Client: The target is a transglycosylase SLT domain-containing protein from an unclassified member of candidate division Zixibacteria.
Target sequence: MKIMELEEKLKILNIIEEFQVGFNQKEVGDLTQVIYNESKKYGYDPLLILALILTESSFRKGQISTMGAQGLMQVKPSIGYDLAQRRGLNWKGELSLFEPAFNIQLGTLYLFELILKFKDVKKAIVAYNLGDTALKLRLRSGQNPPTYFLRRVLKKYKELMEKYDRPNS
Starting binder sequence: MSKKEKIKKFLEDLAEFIEKLFEALLKILRALSKIDPEAYEKARKAITKILKGLIKVYKKLEKKVEKKEKKE

Predicted complex (target, then binder):
Amino acid sequence: MKIMELEEKLKILNIIEEFQVGFNQKEVGDLTQVIYNESKKYGYDPLLILALILTESSFRKGQISTMGAQGLMQVKPSIGYDLAQRRGLNWKGELSLFEPAFNIQLGTLYLFELILKFKDVKKAIVAYNLGDTALKLRLRSGQNPPTYFLRRVLKKYKELMEKYDRPNS
Amino acid sequence: MSKKEKIKKFLEDLAEFIEKLFEALLKILRALSKIDPEAYEKARKAITKILKGLIKVYKKLEKKVEKKEKKE
Repeated sequence: MKIMELEEKLKILNIIEEFQVGFNQKEVGDLTQVIYNESKKYGYDPLLILALILTESSFRKGQISTMGAQGLMQVKPSIGYDLAQRRGLNWKGELSLFEPAFNIQLGTLYLFELILKFKDVKKAIVAYNLGDTALKLRLRSGQNPPTYFLRRVLKKYKELMEKYDRPNS
Repeated sequence: MSKKEKIKKFLEDLAEFIEKLFEALLKILRALSKIDPEAYEKARKAITKILKGLIKVYKKLEKKVEKKEKKE
């Protein structure tokens, strides 16, 4: 429904504008569109994706971690390249993950593949940060996975829901 | 035309108006952000309130029509 789509996009746009650092208005519009489209494609709540972005990069343009993770969703180049090759996406070299829309496309795809692998959204969020191999080994050995990253994502998700998903009564 | 059909037509017209307003908002905000960031922020917040209000009216009317569609 077009009104539901506009309502979601309006919510996404206002969250981006509240937090983003370094993006111009065209880029904010493009980010609004890609977050909406990828969330619909994979069945995500857009607020969960926004919470993940806020936890990973605080919505700051051009972020690189000390471990080489890049962009809004902090995708490692080795992971991004592998995803792009397997899915026929156009990888344009070492700067590809600094293209904000492409970064989100790969980050949301990666999360979706982790959800399929672990059959649990919370485990997938843990694996997004810890790594799928490391989480797999912990689960095989009966160890509890570290939950710090998951708790940060869920806290931000709850904050976004309280501010932006409340009825206007 | 029945009262229900008149309300549905109004909802279609309202949805189109909201859609056009949203598109116009994005164009105005893009232009304004280059010139005056403070005015941009005020305009974005004001237009967001207007759009939320129109969407709320749309949803209330839509629920009213849907509750009366027990015969279809």

Consultant: The structures and binding outcomes discussed here are all computational estimates; none has been measured.

Client: The first variant is A15L/I18V/R44K. In the binder's first helix, A15 and I18 both pack against the target's I3. In its second helix, R44 hydrogen-bonds to the target's N14 and lies against E17. What do the three swaps do together?

Consultant: This variant is expected to be a weaker binder, so the starting design remains the working design. The model gives no reliable placement for the new side chains. R44K keeps the positive charge, so a change of charge doesn't explain the drop, and with three swaps made at once none can be singled out.

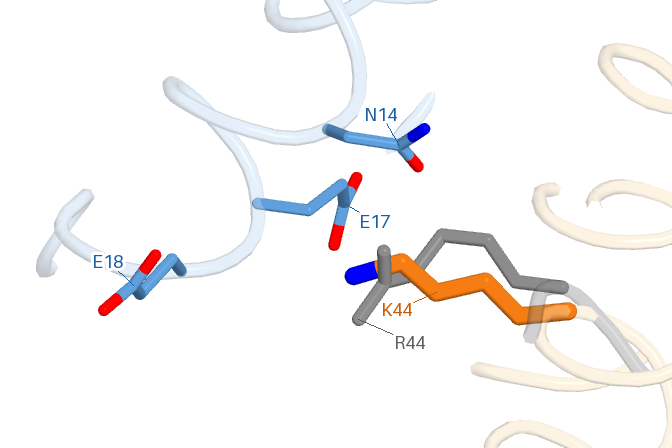
R44K, with the old side chain in gray, the new one in orange and target residues N14, E17 and E18 in blue. In every panel, a dashed line is a polar contact in that particular model; the text counts only contacts that most of the models share.

Client: Next is L29M alone. L29 sits in the first helix and makes only marginal contact with the target's Q25. How does methionine compare?

Consultant: It is predicted to boost binding, and M29 enters the working design. The new side chain packs on the target's L13 as well as Q25, while Y40 of the binder loses its hydrogen bond to Q25. Methionine's long, flexible, nonpolar chain probably suits this spot, where a leucine and a glutamine lie side by side.

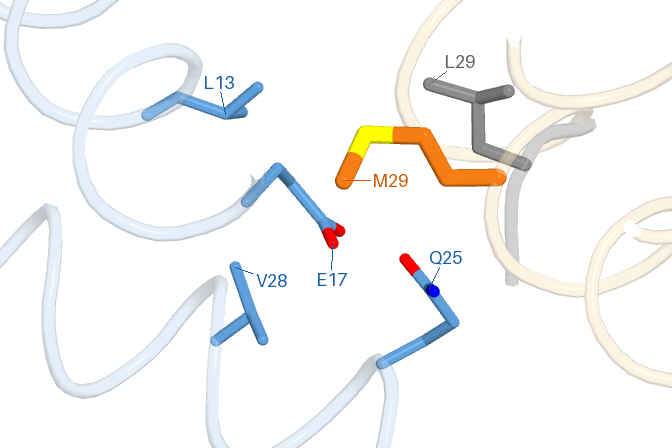
L29M beside target residues L13, E17, Q25 and V28.

Client: Now F22Y/M29V/T48N. F22, in the first helix, packs on the target's L6 and L10. M29 covers L13 and Q25. T48, in the second helix, touches L10 and N14 and hydrogen-bonds to N14. What happens?

Consultant: The variant scores far below the working design, which stays unchanged. No dependable pose comes out of the model, so the new contacts can't be read. All three swaps alter residues that touch the target, and this result can't divide the loss among them.

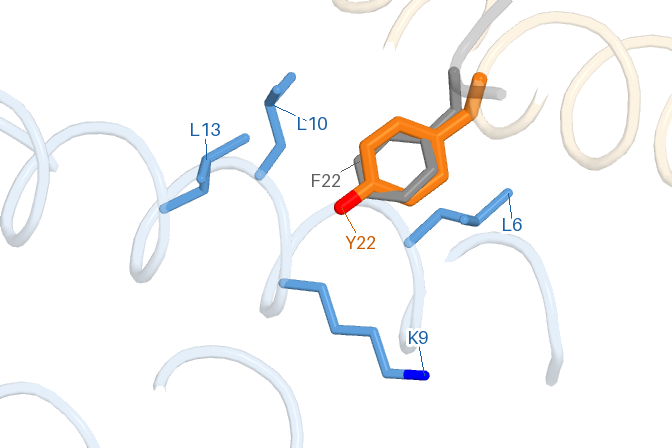
F22Y near target residues L6, K9, L10 and L13.

Client: Take F22 by itself, then, as F22D. The phenylalanine lies against the target's L6 and L10. What does aspartate do there?

Consultant: F22D is predicted to be severely damaging, and F22 is kept. The modelled complex is too uncertain to show where D22 goes. A likely reason is that a small, charged side chain can't replace an aromatic ring against two leucines.

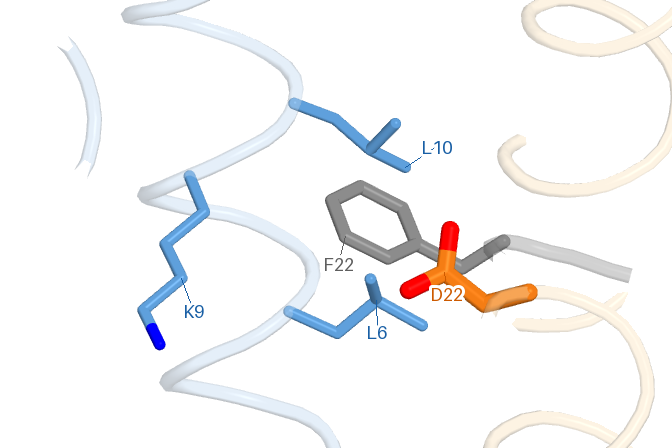
F22D with target residues L6, K9 and L10.

Client: I7L is next. I7 is near the start of the first helix and has no steady contact with the target. Does the swap matter?

Consultant: It is predicted to be tolerated, with binding about the same, and I7 stays in the working design. L7 makes no steady contact either. Trading one nonpolar side chain for another of the same size, away from the target, would be expected to change little.

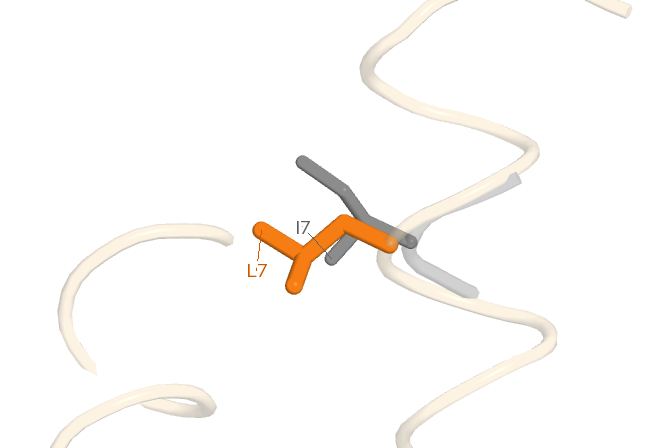
I7L, with no target residue close enough to be drawn.

Client: The next variant is L51V/Y58I/E62R, all in the second helix. L51 packs on the target's L10 and Y58 on its I3, while E62 has no steady contact. Where does it rank?

Consultant: It ranks far lower than the working design, which is retained. The predicted arrangement is too unsure for any new contact to be trusted. Two of the swaps change residues that touch the target, but the variant doesn't show which of the three costs most.

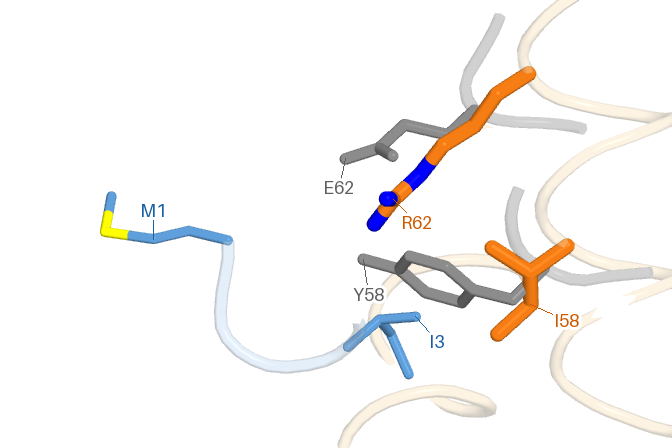
Y58I and E62R near target residues M1 and I3.

Client: Y58K tests that tyrosine alone. Y58 rests on the target's I3. How does lysine fare?

Consultant: Y58K is predicted to diminish binding by a wide margin, so Y58 remains. The model doesn't settle on a position for K58. The probable cause is the loss of an aromatic surface against I3, with a charged chain in its place.

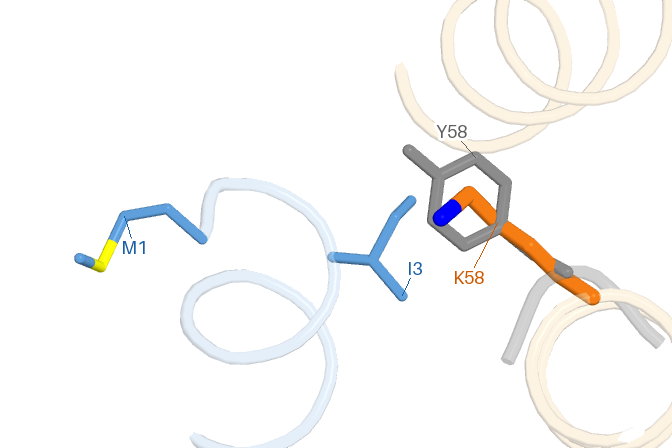
Y58K with target residues M1 and I3.

Client: And L51A? L51 packs on the target's L10.

Consultant: L51A scores below the working design, and L51 is kept. A51 hardly reaches L10. Elsewhere on the binder, F22 gains packing on the target's K9 and L25 on its L13, but these gains don't make up the predicted loss. Alanine is probably too small to fill leucine's place.

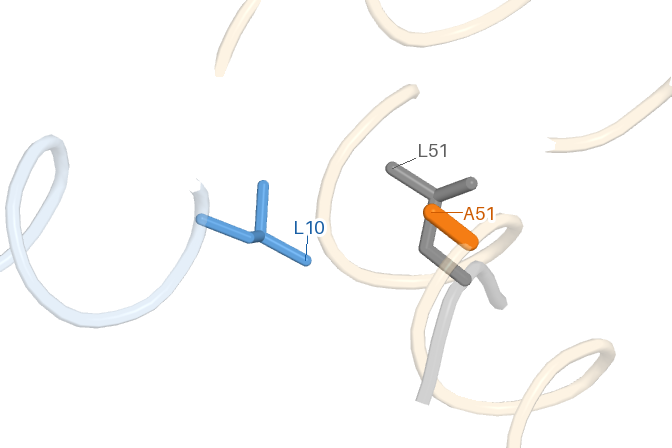
L51A beside target residue L10.

Client: Consider E19A/R44V/E62L. In the first helix, E19 packs on the target's L6. In the second, R44 hydrogen-bonds to N14 and lies against E17, and E62 has no steady contact. What is the outcome?

Consultant: Binding is predicted to be much weaker, and the working design doesn't change. The model offers no trustworthy view of the new contacts. R44V removes a positive charge that sits near the target's E17, which may contribute, but the three swaps can't be separated here.

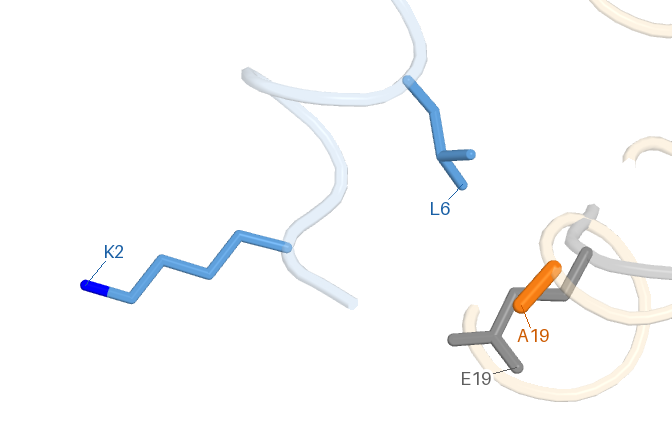
E19A near target residues K2 and L6.

Client: Y40D changes the second helix. Y40 packs on the target's E17 and hydrogen-bonds to it. What does aspartate do?

Consultant: Y40D is expected to be a weaker binder, so Y40 stays. D40 packs on Q25 instead of E17. Around it, R44 forms a salt bridge with E17, F22 packs on K9 and R30 on K26, but R44 and T48 both lose their hydrogen bonds to N14. A negative side chain near the target's negative E17 is a likely handicap.

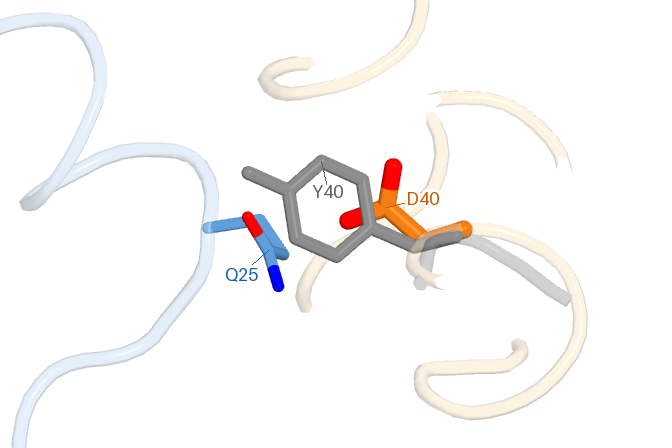
Y40D with target residue Q25, the old binder laid onto the new pose.

Client: E62L now stands alone. E62, in the second helix, makes no steady contact with the target. Does leucine change anything?

Consultant: The predicted binding is essentially level, and E62 is retained. L62 finds no steady contact either, which probably explains the flat result. It also suggests that E62L alone doesn't account for the large loss in E19A/R44V/E62L.

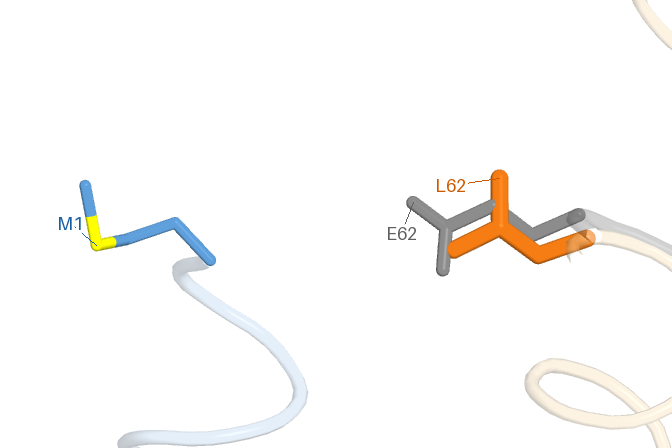
E62L near target residue M1.

Client: Y40F keeps the aromatic ring and removes the hydroxyl. Y40 hydrogen-bonds to the target's E17 and packs on it. What follows?

Consultant: Y40F ranks lower, and Y40 remains in the working design. F40 has no steady contact with the target. R44 and T48 again lose their hydrogen bonds to N14, although F22 packs on K9, K59 packs on E7 and M29 gains a backbone-to-backbone hydrogen bond with K26. Phenylalanine can't make the side-chain hydrogen bond that tyrosine makes to E17, a plausible reason for the drop.

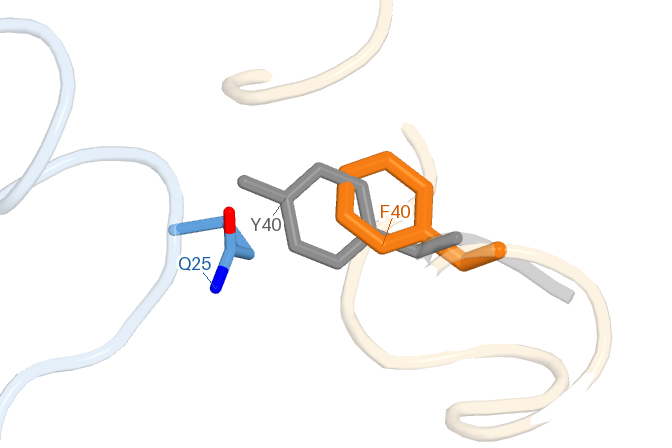
Y40F with target residue Q25, the old binder laid onto the new pose.

Client: L51Y puts a larger, aromatic side chain where L51 packs on the target's L10. How does it do?

Consultant: L51Y is predicted to be highly damaging, so L51 stays. No reliable pose shows where the ring would go. Tyrosine is bulkier and more polar than leucine, and either property could be at fault.

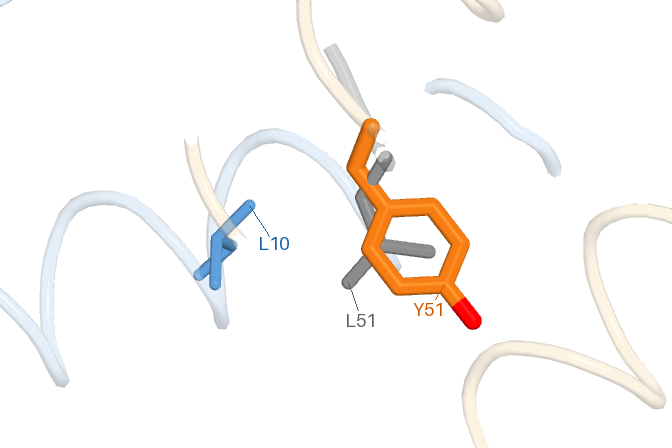
L51Y beside target residue L10.

Client: Y40K brings a positive charge to position 40, where Y40 packs on the target's E17 and hydrogen-bonds to it. What is the result?

Consultant: Y40K is predicted to be strongly advantageous, and K40 joins M29 in the working design. K40 forms a salt bridge with E17 and packs on Q25. In addition, E19 gains a salt bridge with the target's K2, F22 packs on K9 and L25 on L13. The opposite charges of K40 and E17 are the likeliest reason.

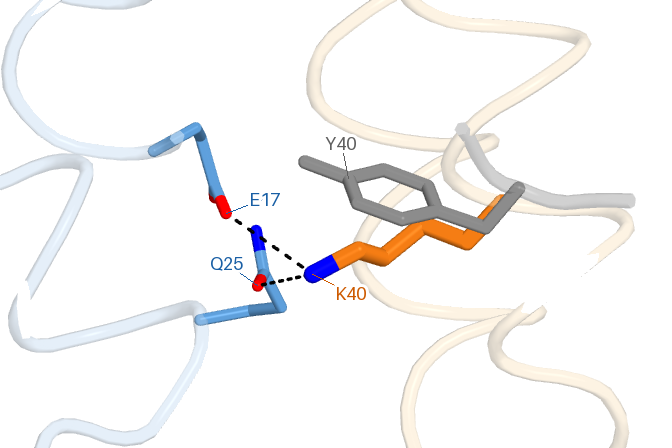
Y40K with target residues E17 and Q25.

Client: E19I/F22Y/A43V builds on K40. E19 packs on the target's K2 and L6 and has a salt bridge with K2. F22 packs on L6, K9 and L10. A43, in the second helix, has no steady contact. What do these swaps do?

Consultant: Together they are predicted to boost binding, and all three are carried forward. I19 packs on L6 but gives up the salt bridge with K2. Y22 keeps L6 and L10 but not K9, and V43 makes no steady contact. I18 gains L6, while L25 loses L13. A nonpolar I19 suits the leucine it faces, though the gain can't be credited to any one swap.

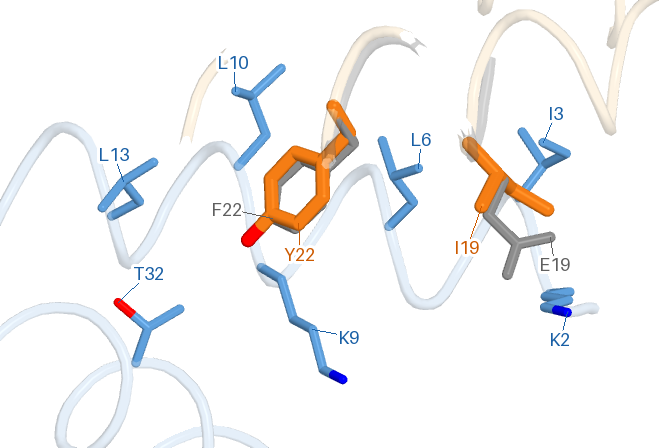
F22Y and E19I near target residues K2, I3, L6, K9, L10, L13 and T32.

Client: Which design ranks highest overall?

Consultant: This one does, with L29M, Y40K, E19I, F22Y and A43V, and it is predicted to bind far better than the starting design.
Final binder sequence: MSKKEKIKKFLEDLAEFIIKLYEALLKIMRALSKIDPEAKEKVRKAITKILKGLIKVYKKLEKKVEKKEKKE

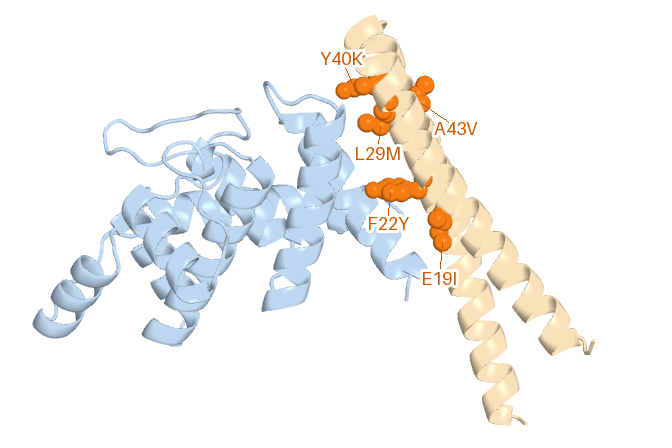
The whole final complex, with the target in pale blue, the binder in pale orange and the side chains that differ from the start as orange spheres.

Client: So what does this target want from a binder?

Consultant: The predictions favor a nonpolar strip along the target's I3, L6, L10 and L13, flanked by polar and charged contacts. Against L10, position 51 favors leucine: alanine and tyrosine each score lower alone. Position 22 favors an aromatic side chain against L6 and L10. Aspartate is heavily penalized there, while tyrosine appears in one losing and one winning combination, so its own effect is unknown. Position 58 favors tyrosine over lysine against I3, and methionine at 29 does better than leucine beside L13 and Q25.

Near E17, position 40 favors a positive charge: lysine ranks well above tyrosine, and both aspartate and phenylalanine fall below it. R44, close to N14 and E17, is best kept, though its replacements were only tried in combinations. The same doubt covers T48, which hydrogen-bonds to N14, and isoleucine at 19. The binder's E41 also sits close to E17 with the same charge, a possible weakness that no variant tests. Swaps away from the contact surface, such as I7L and E62L, are predicted to change little. What the predictions advise against is a charge facing the nonpolar strip, a negative charge beside E17, and a poorly sized side chain against L10.